# Shaping a minibinder against a carboxymuconolactone decarboxylase family protein

Our target is a carboxymuconolactone decarboxylase family protein from Actinomycetes.

Target sequence: MRNSTCTVQCGTSAPRLRVRSRAPCHMRISQLNACACCLSIHVRDALEADETQQHIVVLPAWRDTELFTDQERAALTLAESLVKLPDSRRQDLDYGETARFLSPEQLSVISWASIVMNAFNLVSIVSRHHTPPRHNPPSSHRDGDSSQ

Starting binder: MDLEEIVLKTTKIQIEYFEKHMNLSEKEQKRYRKMFREEAERFKKALKKLIESGEGSPEILEEIKELELIIEMVK

Predicted structure:
Amino acid sequence: MRNSTCTVQCGTSAPRLRVRSRAPCHMRISQLNACACCLSIHVRDALEADETQQHIVVLPAWRDTELFTDQERAALTLAESLVKLPDSRRQDLDYGETARFLSPEQLSVISWASIVMNAFNLVSIVSRHHTPPRHNPPSSHRDGDSSQ
Amino acid sequence: MDLEEIVLKTTKIQIEYFEKHMNLSEKEQKRYRKMFREEAERFKKALKKLIESGEGSPEILEEIKELELIIEMVK
Repeated sequence: MRNSTCTVQCGTSAPRLRVRSRAPCHMRISQLNACACCLSIHVRDALEADETQQHIVVLPAWRDTELFTDQERAALTLAESLVKLPDSRRQDLDYGETARFLSPEQLSVISWASIVMNAFNLVSIVSRHHTPPRHNPPSSHRDGDSSQ
Repeated sequence: MDLEEIVLKTTKIQIEYFEKHMNLSEKEQKRYRKMFREEAERFKKALKKLIESGEGSPEILEEIKELELIIEMVK
């Protein structure tokens, strides 16, 4: 059985491009930052938007799979570049590669969505540095029944 | 290191990355910064729902406060 890519997505999805482009970037950035709270939200939102479980699980390896369109790959390139903040030459190359597949409006949408998501992730990550190490509430406290 | 300092500095660098490559006019910069605020407000709402559902931790309330400061910075 051939894949279903020839059925609907190629011919009828043009007006819905913006929604698909942002969701993978939000999730990918939260994966890079290891933000569990943010990931929970994005997994829920992706499933509500009819993303397949395969798309969600394979996302960290997006470069090595054919599951993502050229536009999705471009969006992920830009999002990762914004998070990694490479030197200026690398930034120019990443942006140039992305601009081959995305319009200026799409580039703006992806960039701002990525910046917002990274800010949320950073707040979450740094906030954990202000809490006690995880040995502070040991499992033995939850096992208070054993001390009865 | 101060949470606010780390997050604000990183966000500012990312905004400069975006604005540099888009070569935006001052009017366009204001428009896209407004988009940032709108996207941030949507995510804030999602975080509050997570707390209400019991999936969030109390630390998320501090995260929301820090996020509000970042949103104000992007004006």

Nothing here rests on measurement: every structure and every outcome is a computed prediction.

## Helix 1 and the central hydrophobic patch

We begin with Thr10Arg and Arg33Tyr, a pair predicted to be neutral. Arg10 keeps threonine's contact with target Leu122, reaches Leu85 and hydrogen-bonds to the Val83 backbone. Tyr33 leans on target Trp112, where arginine had no lasting partner. Extra contacts, then, need not mean a better design. The starting binder remains the parent, our best design so far.

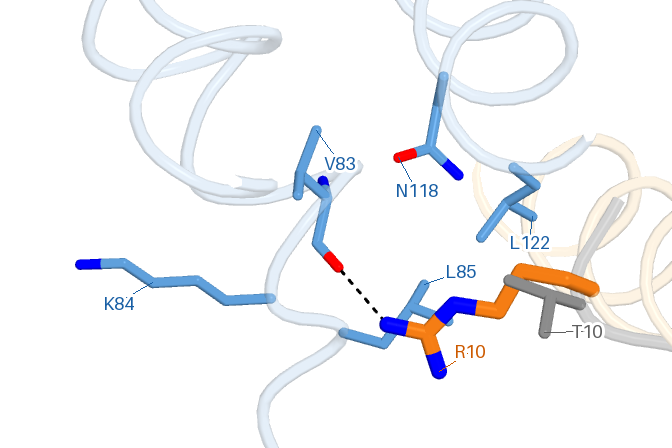
Thr10Arg near target Val83, Leu85 and Leu122, with the old side chain gray, the new one orange and target residues blue. Throughout, dashed lines are the polar contacts of just the one model drawn; some don't hold up in repeat predictions, and the text doesn't count them.

Now take His21Gln with Ala40Met. The modelled interaction gets much stronger. Alanine reached only target Phe120, while methionine's long, flexible side chain spans Val116, Ala119 and Phe120. Gln21 preserves the hydrogen bond to target Asp92 and the contact with Tyr95, but lets go of Gln91. Fuller coverage of a hydrophobic patch is a plausible explanation, although the whole binder shifts and we cannot separate the mutations. This mutant becomes the parent.

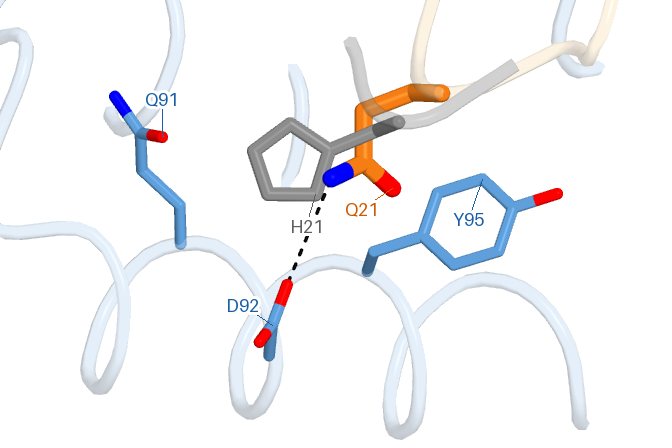
His21Gln beside target Gln91, Asp92 and Tyr95.

Next come Glu55Asp and Glu63Val, which are expected to reduce affinity. Asp55, in a loop, gains a hydrogen bond to target Asn3. On helix 3, Val63 still touches target Val123 and Ser127 and adds Thr5, but the backbone hydrogen bond to Ser127 disappears. Binder Met40 also loses target Ala119. Perhaps this partly polar site suits a long, polar side chain. We keep the parent.

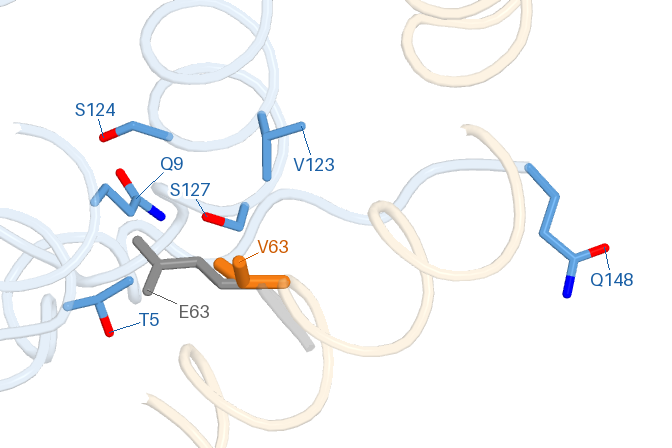
Glu63Val among target Thr5, Val123 and Ser127.

The combination of Gln21Gly, Met22Val and Phe43His is predicted to be highly deleterious. The mutant cannot be placed reliably, so we reason from the parent. There, Gln21 bonds to target Asp92, Met22 lies against target Tyr95, Pro104 and Leu107, and Phe43 meets target Phe120. Glycine and valine shorten the binder's reach and may loosen helix 1, while histidine brings polarity to an oily contact. Any of these could contribute.

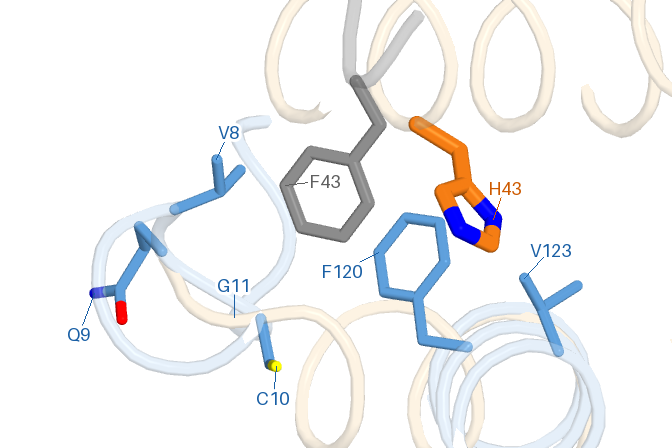
Phe43His overlaid on the parent's pose, near target Val8 and Phe120.

## Helix 2 opposite target Trp112

What about Tyr32Gln with Arg42Gln? The modelled interaction gets much weaker, and no dependable arrangement emerges. In the parent, Tyr32 rests against target Trp112 and Arg42 hydrogen-bonds to the backbone of target Gly11. Glutamine has neither tyrosine's ring nor arginine's length, so both contacts may suffer.

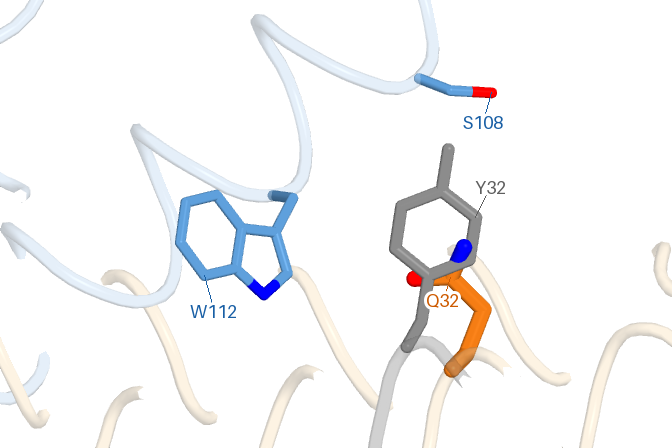
Tyr32Gln superimposed on the parent's pose, with target Ser108 and Trp112.

Another mutant joins Tyr32His, Met35Val and Pro58Lys, and is expected to reduce affinity sharply. His32 still meets target Trp112 and even hydrogen-bonds to it. However, the shorter Val35 loses that tryptophan, as does binder Glu39, and Lys58 on helix 3 gives up proline's contact with target Thr131. A new hydrogen bond apparently cannot make up for the lost packing.

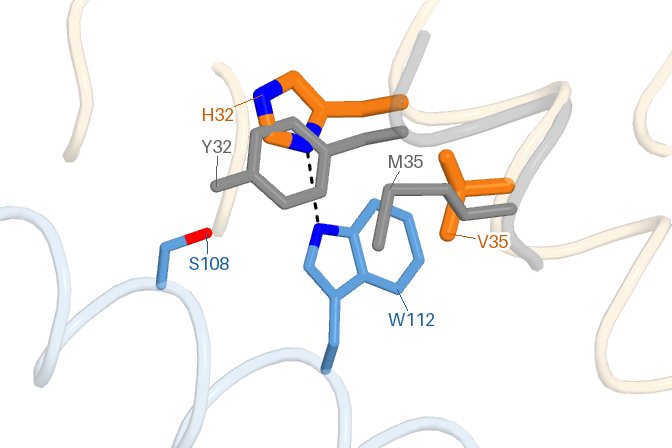
Tyr32His and Met35Val facing target Ser108 and Trp112.

Pair Tyr32His with Glu66Lys instead, and the change is predicted to be harmful. His32 touches target Trp112 and bonds to Ser108. Lys66 keeps glutamate's contacts with target Val123 and Val126 despite the reversed charge, but nearby binder Glu62 loses its hydrogen bond to target His130. Met35 is intact this time, which adds to our suspicion of histidine without proving it responsible.

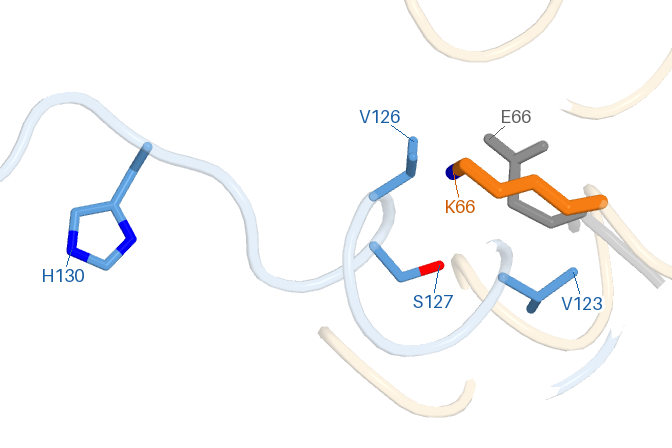
Glu66Lys alongside target Val123, Val126 and His130.

With Leu3Arg and Tyr32Lys, the modelled interaction gets far weaker. At the start of helix 1, Arg3 retains leucine's partners, target Val126 and His129. Lys32 bonds to target Ser108 but leaves Trp112, and binder Glu39 leaves it too. The common thread suggests that this tryptophan favors a large aromatic neighbor. Our parent still carries just His21Gln and Ala40Met.

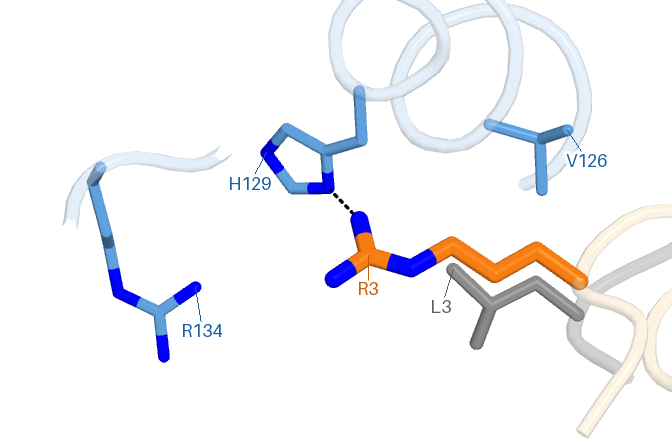
Leu3Arg near target Val126, His129 and Arg134.

## Helix 3 and the middle of helix 2

Let us turn to Leu50Lys and Glu62Arg, which together are expected to enhance affinity. Leu50 had no stable target contact, whereas lysine grazes target Ser4 and Thr7. Arg62 stays against target Ser127 and His130, exchanging glutamate's hydrogen bond to His130 for one to the Ser127 backbone. Long hydrogen-bond donors may suit this polar rim, though neither mutation is tested alone. Both pass into the new parent.

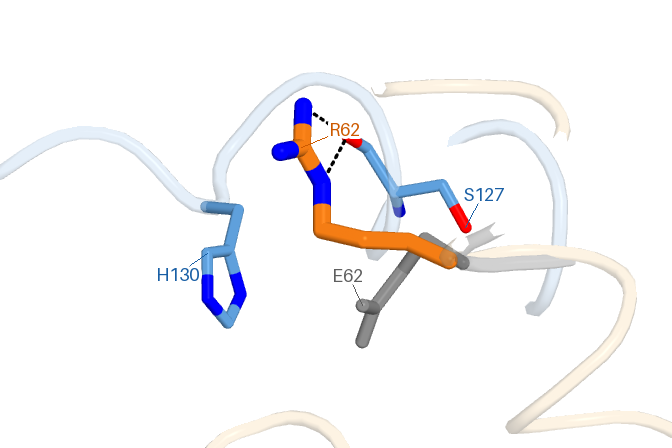
Glu62Arg next to target Ser127 and His130.

Phe36Leu with Ile70Phe is predicted to be very harmful. Phe36 covers target Ile115, Val116 and Ala119; leucine keeps only Val116 of these and picks up Trp112. Phe70 settles against target Ala119 and Val123, where isoleucine only skimmed Val123. Meanwhile, contacts fall away along helix 1. Adding a ring on helix 3 seems no substitute for having one on helix 2.

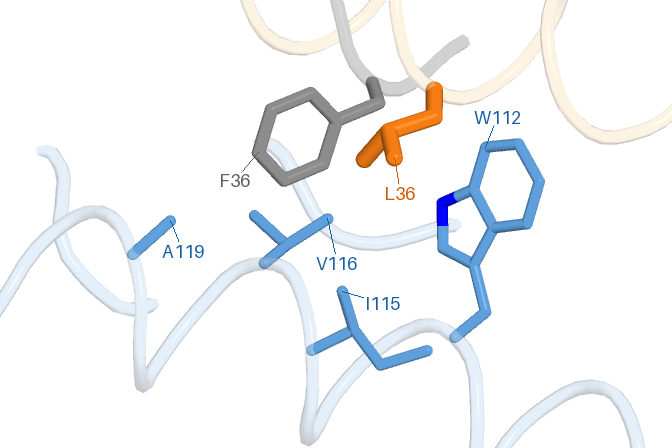
Phe36Leu amid target Trp112, Ile115, Val116 and Ala119.

Consider Ile13Lys, Glu39Tyr and Glu63Thr. We expect these to reduce affinity greatly. Lys13 engages target Leu85 more fully than isoleucine did. Tyr39 keeps target Trp112 and Val116, adding Ala14, Phe120 and a hydrogen bond to Thr12. But Thr63, while still bonded to target Ser127, loses the salt bridge to Arg128 and the bond to Thr5. The binder shifts, and its Met40 leaves target Ala119. Either the lost charge or the added bulk could be responsible.

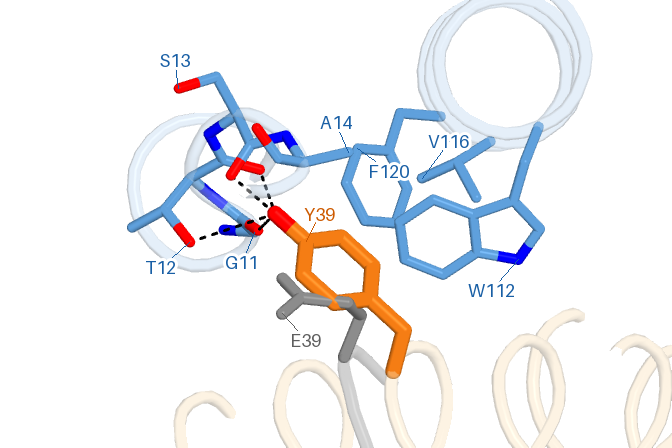
Glu39Tyr with target Thr12, Ala14, Trp112, Val116 and Phe120.

For Phe36Lys and Glu66Gln, the predicted effect is strongly deleterious, and the binder's position becomes uncertain. In the parent, Glu66 touches target Val123, something the similarly sized glutamine could plausibly do. Lysine is the likelier problem, since it would put a charge against hydrophobic target Ile115, Val116 and Ala119.

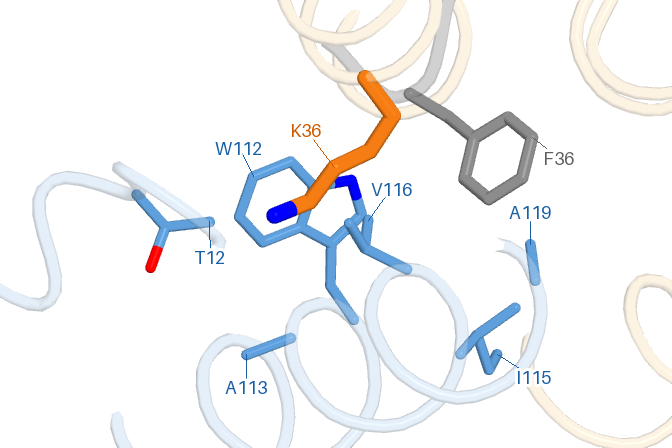
Phe36Lys overlaid on the parent's pose, by target Ile115, Val116 and Ala119.

## Along helix 1 toward target Tyr95

When we introduce Gln14Leu and Phe43Ile, the modelled interaction gets much weaker. Gln14 hydrogen-bonds to target Asn118 and the Leu82 backbone. Leucine still touches target Ile115 and Asn118, but its side chain can form neither bond. Ile43 holds target Phe120 and loses Val8, and the binder moves. Glutamine's directional bonds may be what keeps helix 1 aligned.

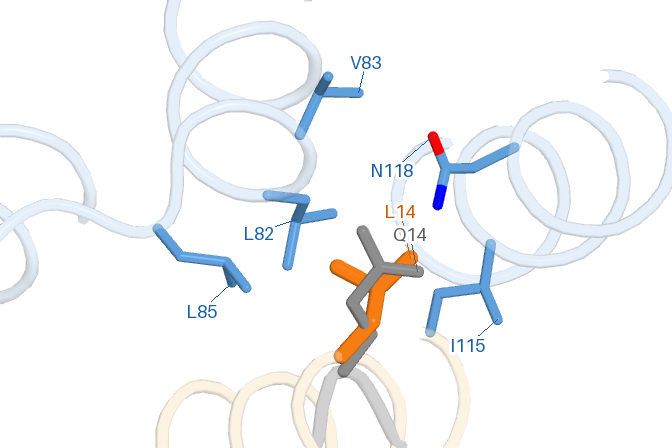
Gln14Leu among target Leu82, Ile115 and Asn118.

The mutant carrying Ile13Arg, Tyr17Thr and Met22Leu is predicted to be beneficial. Arg13 lies against target Leu85, which isoleucine only brushed. Thr17 retains target Leu82 but gives up Leu85, Gln91 and a hydrogen bond to Ser81. Leu22 keeps target Tyr95 and Ser108 while losing Leu107. Elsewhere, binder Gln21 gains a backbone hydrogen bond to target Tyr95. The helix may sit more comfortably, though the contacts do not clearly explain the gain. All three mutations enter the parent.

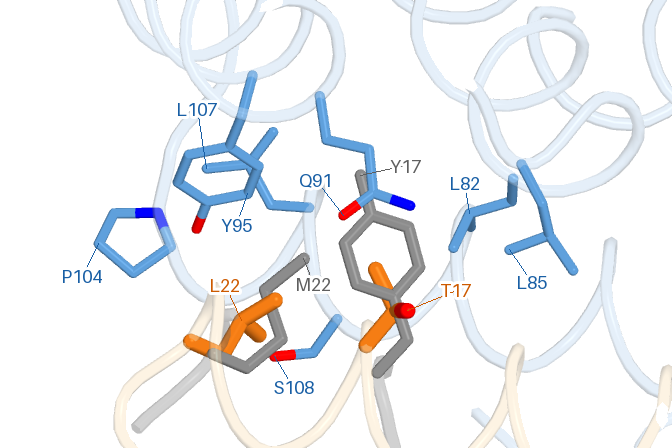
Met22Leu and Tyr17Thr near target Leu82, Tyr95 and Ser108.

From there, Gln21Ile and Lys50Leu are expected to reduce affinity substantially. No trustworthy complex emerges. In the parent, Gln21 sits against target Tyr95, and Lys50 now hydrogen-bonds to the backbone of target Ser4. Leucine cannot supply that bond, and branched, nonpolar isoleucine may fit poorly where glutamine sat.

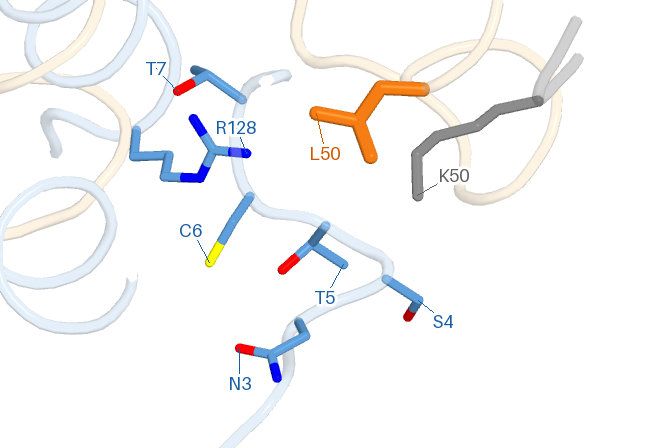
Lys50Leu superimposed on the parent's pose, near target Ser4, Thr5 and Thr7.

Then we have Ile6Lys, Arg13Glu and Phe43Ala, together predicted to be harmless. Position 6 has no persistent target partner before or after. Glu13 touches target Leu85 as arginine did, so that contact seems indifferent to the sign of the charge. Ala43 loses target Thr7 but keeps Val8 and Phe120, and binder Leu67 now reaches that same phenylalanine, perhaps compensating. With no clear gain, the parent stays.

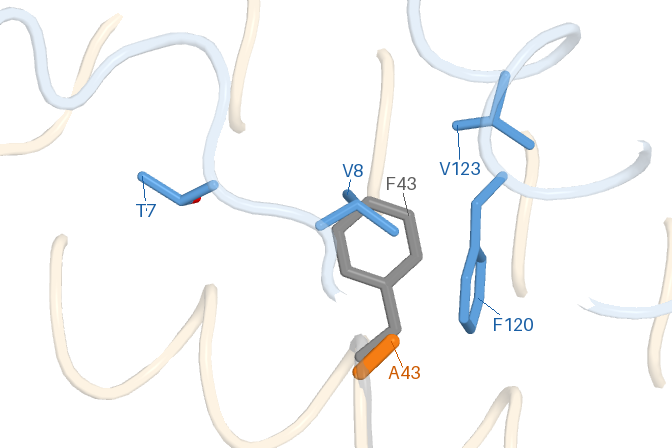
Phe43Ala beside target Thr7, Val8 and Phe120.

Glu4Arg with Gln21Arg leaves the modelled interaction essentially unchanged. Either residue at position 4 only grazes target Val126. Arg21 remains against target Tyr95, losing the backbone hydrogen bond there but gaining bonds to Ser88 and Gln91 and a salt bridge to Asp92. The cost of taking charged groups out of water may cancel the benefit. Neither mutation is carried forward.

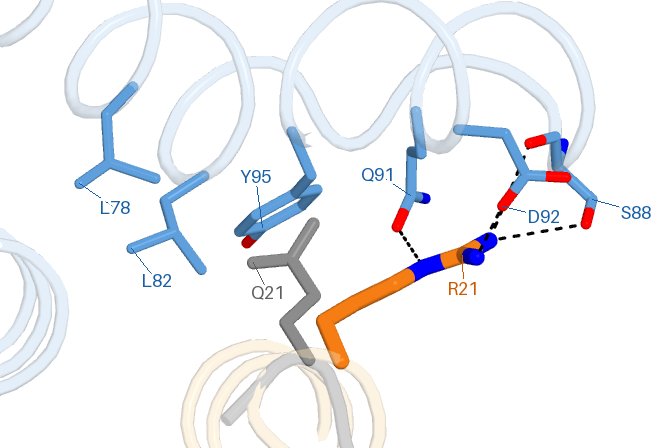
Gln21Arg with target Ser88, Gln91, Asp92 and Tyr95.

And Ile15Arg, Leu22Phe and Tyr32His? This mutant is predicted to be severely deleterious, with no reliable placement to inspect. In the parent, Ile15 lightly touches target Ile115, Leu22 meets target Tyr95 and Ser108, and Tyr32 rests on target Trp112. A charge near hydrophobic surface, crowding at position 22 or the smaller ring at 32 could each play a part.

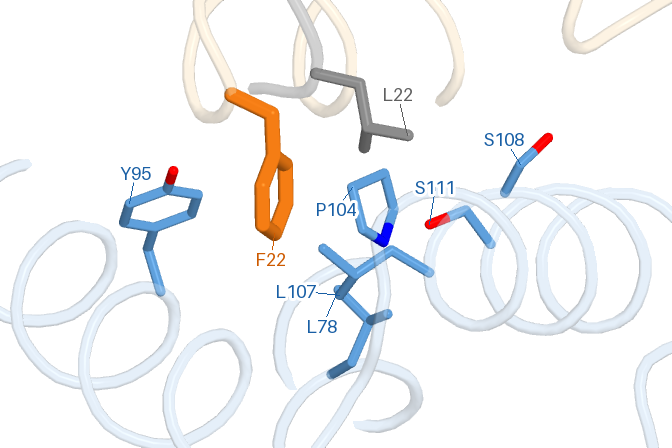
Leu22Phe among target Tyr95, Pro104, Leu107 and Ser108.

## The whole interface

The best design carries Ile13Arg, Tyr17Thr, His21Gln, Met22Leu, Ala40Met, Leu50Lys and Glu62Arg. Its modelled interaction is much stronger than the starting binder's, and its interface is predicted with confidence.

Final sequence: MDLEEIVLKTTKRQIETFEKQLNLSEKEQKRYRKMFREEMERFKKALKKKIESGEGSPEILREIKELELIIEMVK

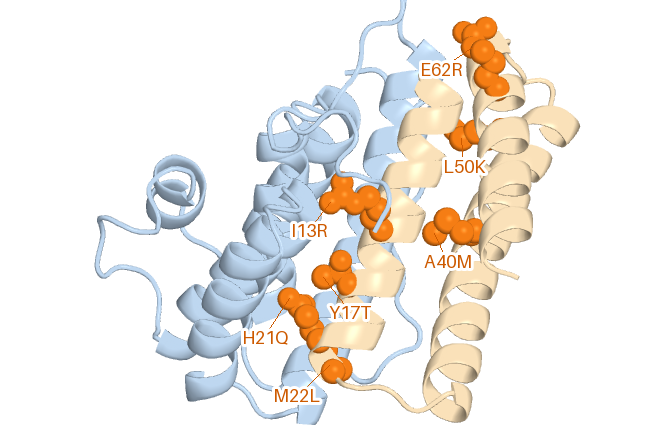
The final complex, with the target pale blue, the binder pale orange and side chains that differ from the start as orange spheres.

So what does this target want? The predictions favor a hydrophobic center on helix 2: tyrosine at binder position 32 and methionine at 35 against target Trp112, with phenylalanine at 36 and methionine at 40 covering the target surface from Ile115 to Phe120.

Around that center, they favor well-placed polar groups. Binder Gln14 bonds to target Leu82 and Asn118, Lys50 to target Ser4, and Arg62 to target Ser127, while Glu63 pairs with target Arg128. Near target Tyr95, they prefer glutamine or arginine at binder position 21 and a medium-sized hydrophobic residue, such as leucine, at 22. In the combinations tried, position 13 accepts either charge, and positions 17 and 43 can do without a ring.

The predictions argue against replacing the aromatic residues at 32 and 36, removing the acid at 63, or making 14, 21 and 50 nonpolar. Because the mutations always come in groups, each of these preferences is an inference. Taken together, they favor preserving the central packing and its polar anchors over simply adding contacts.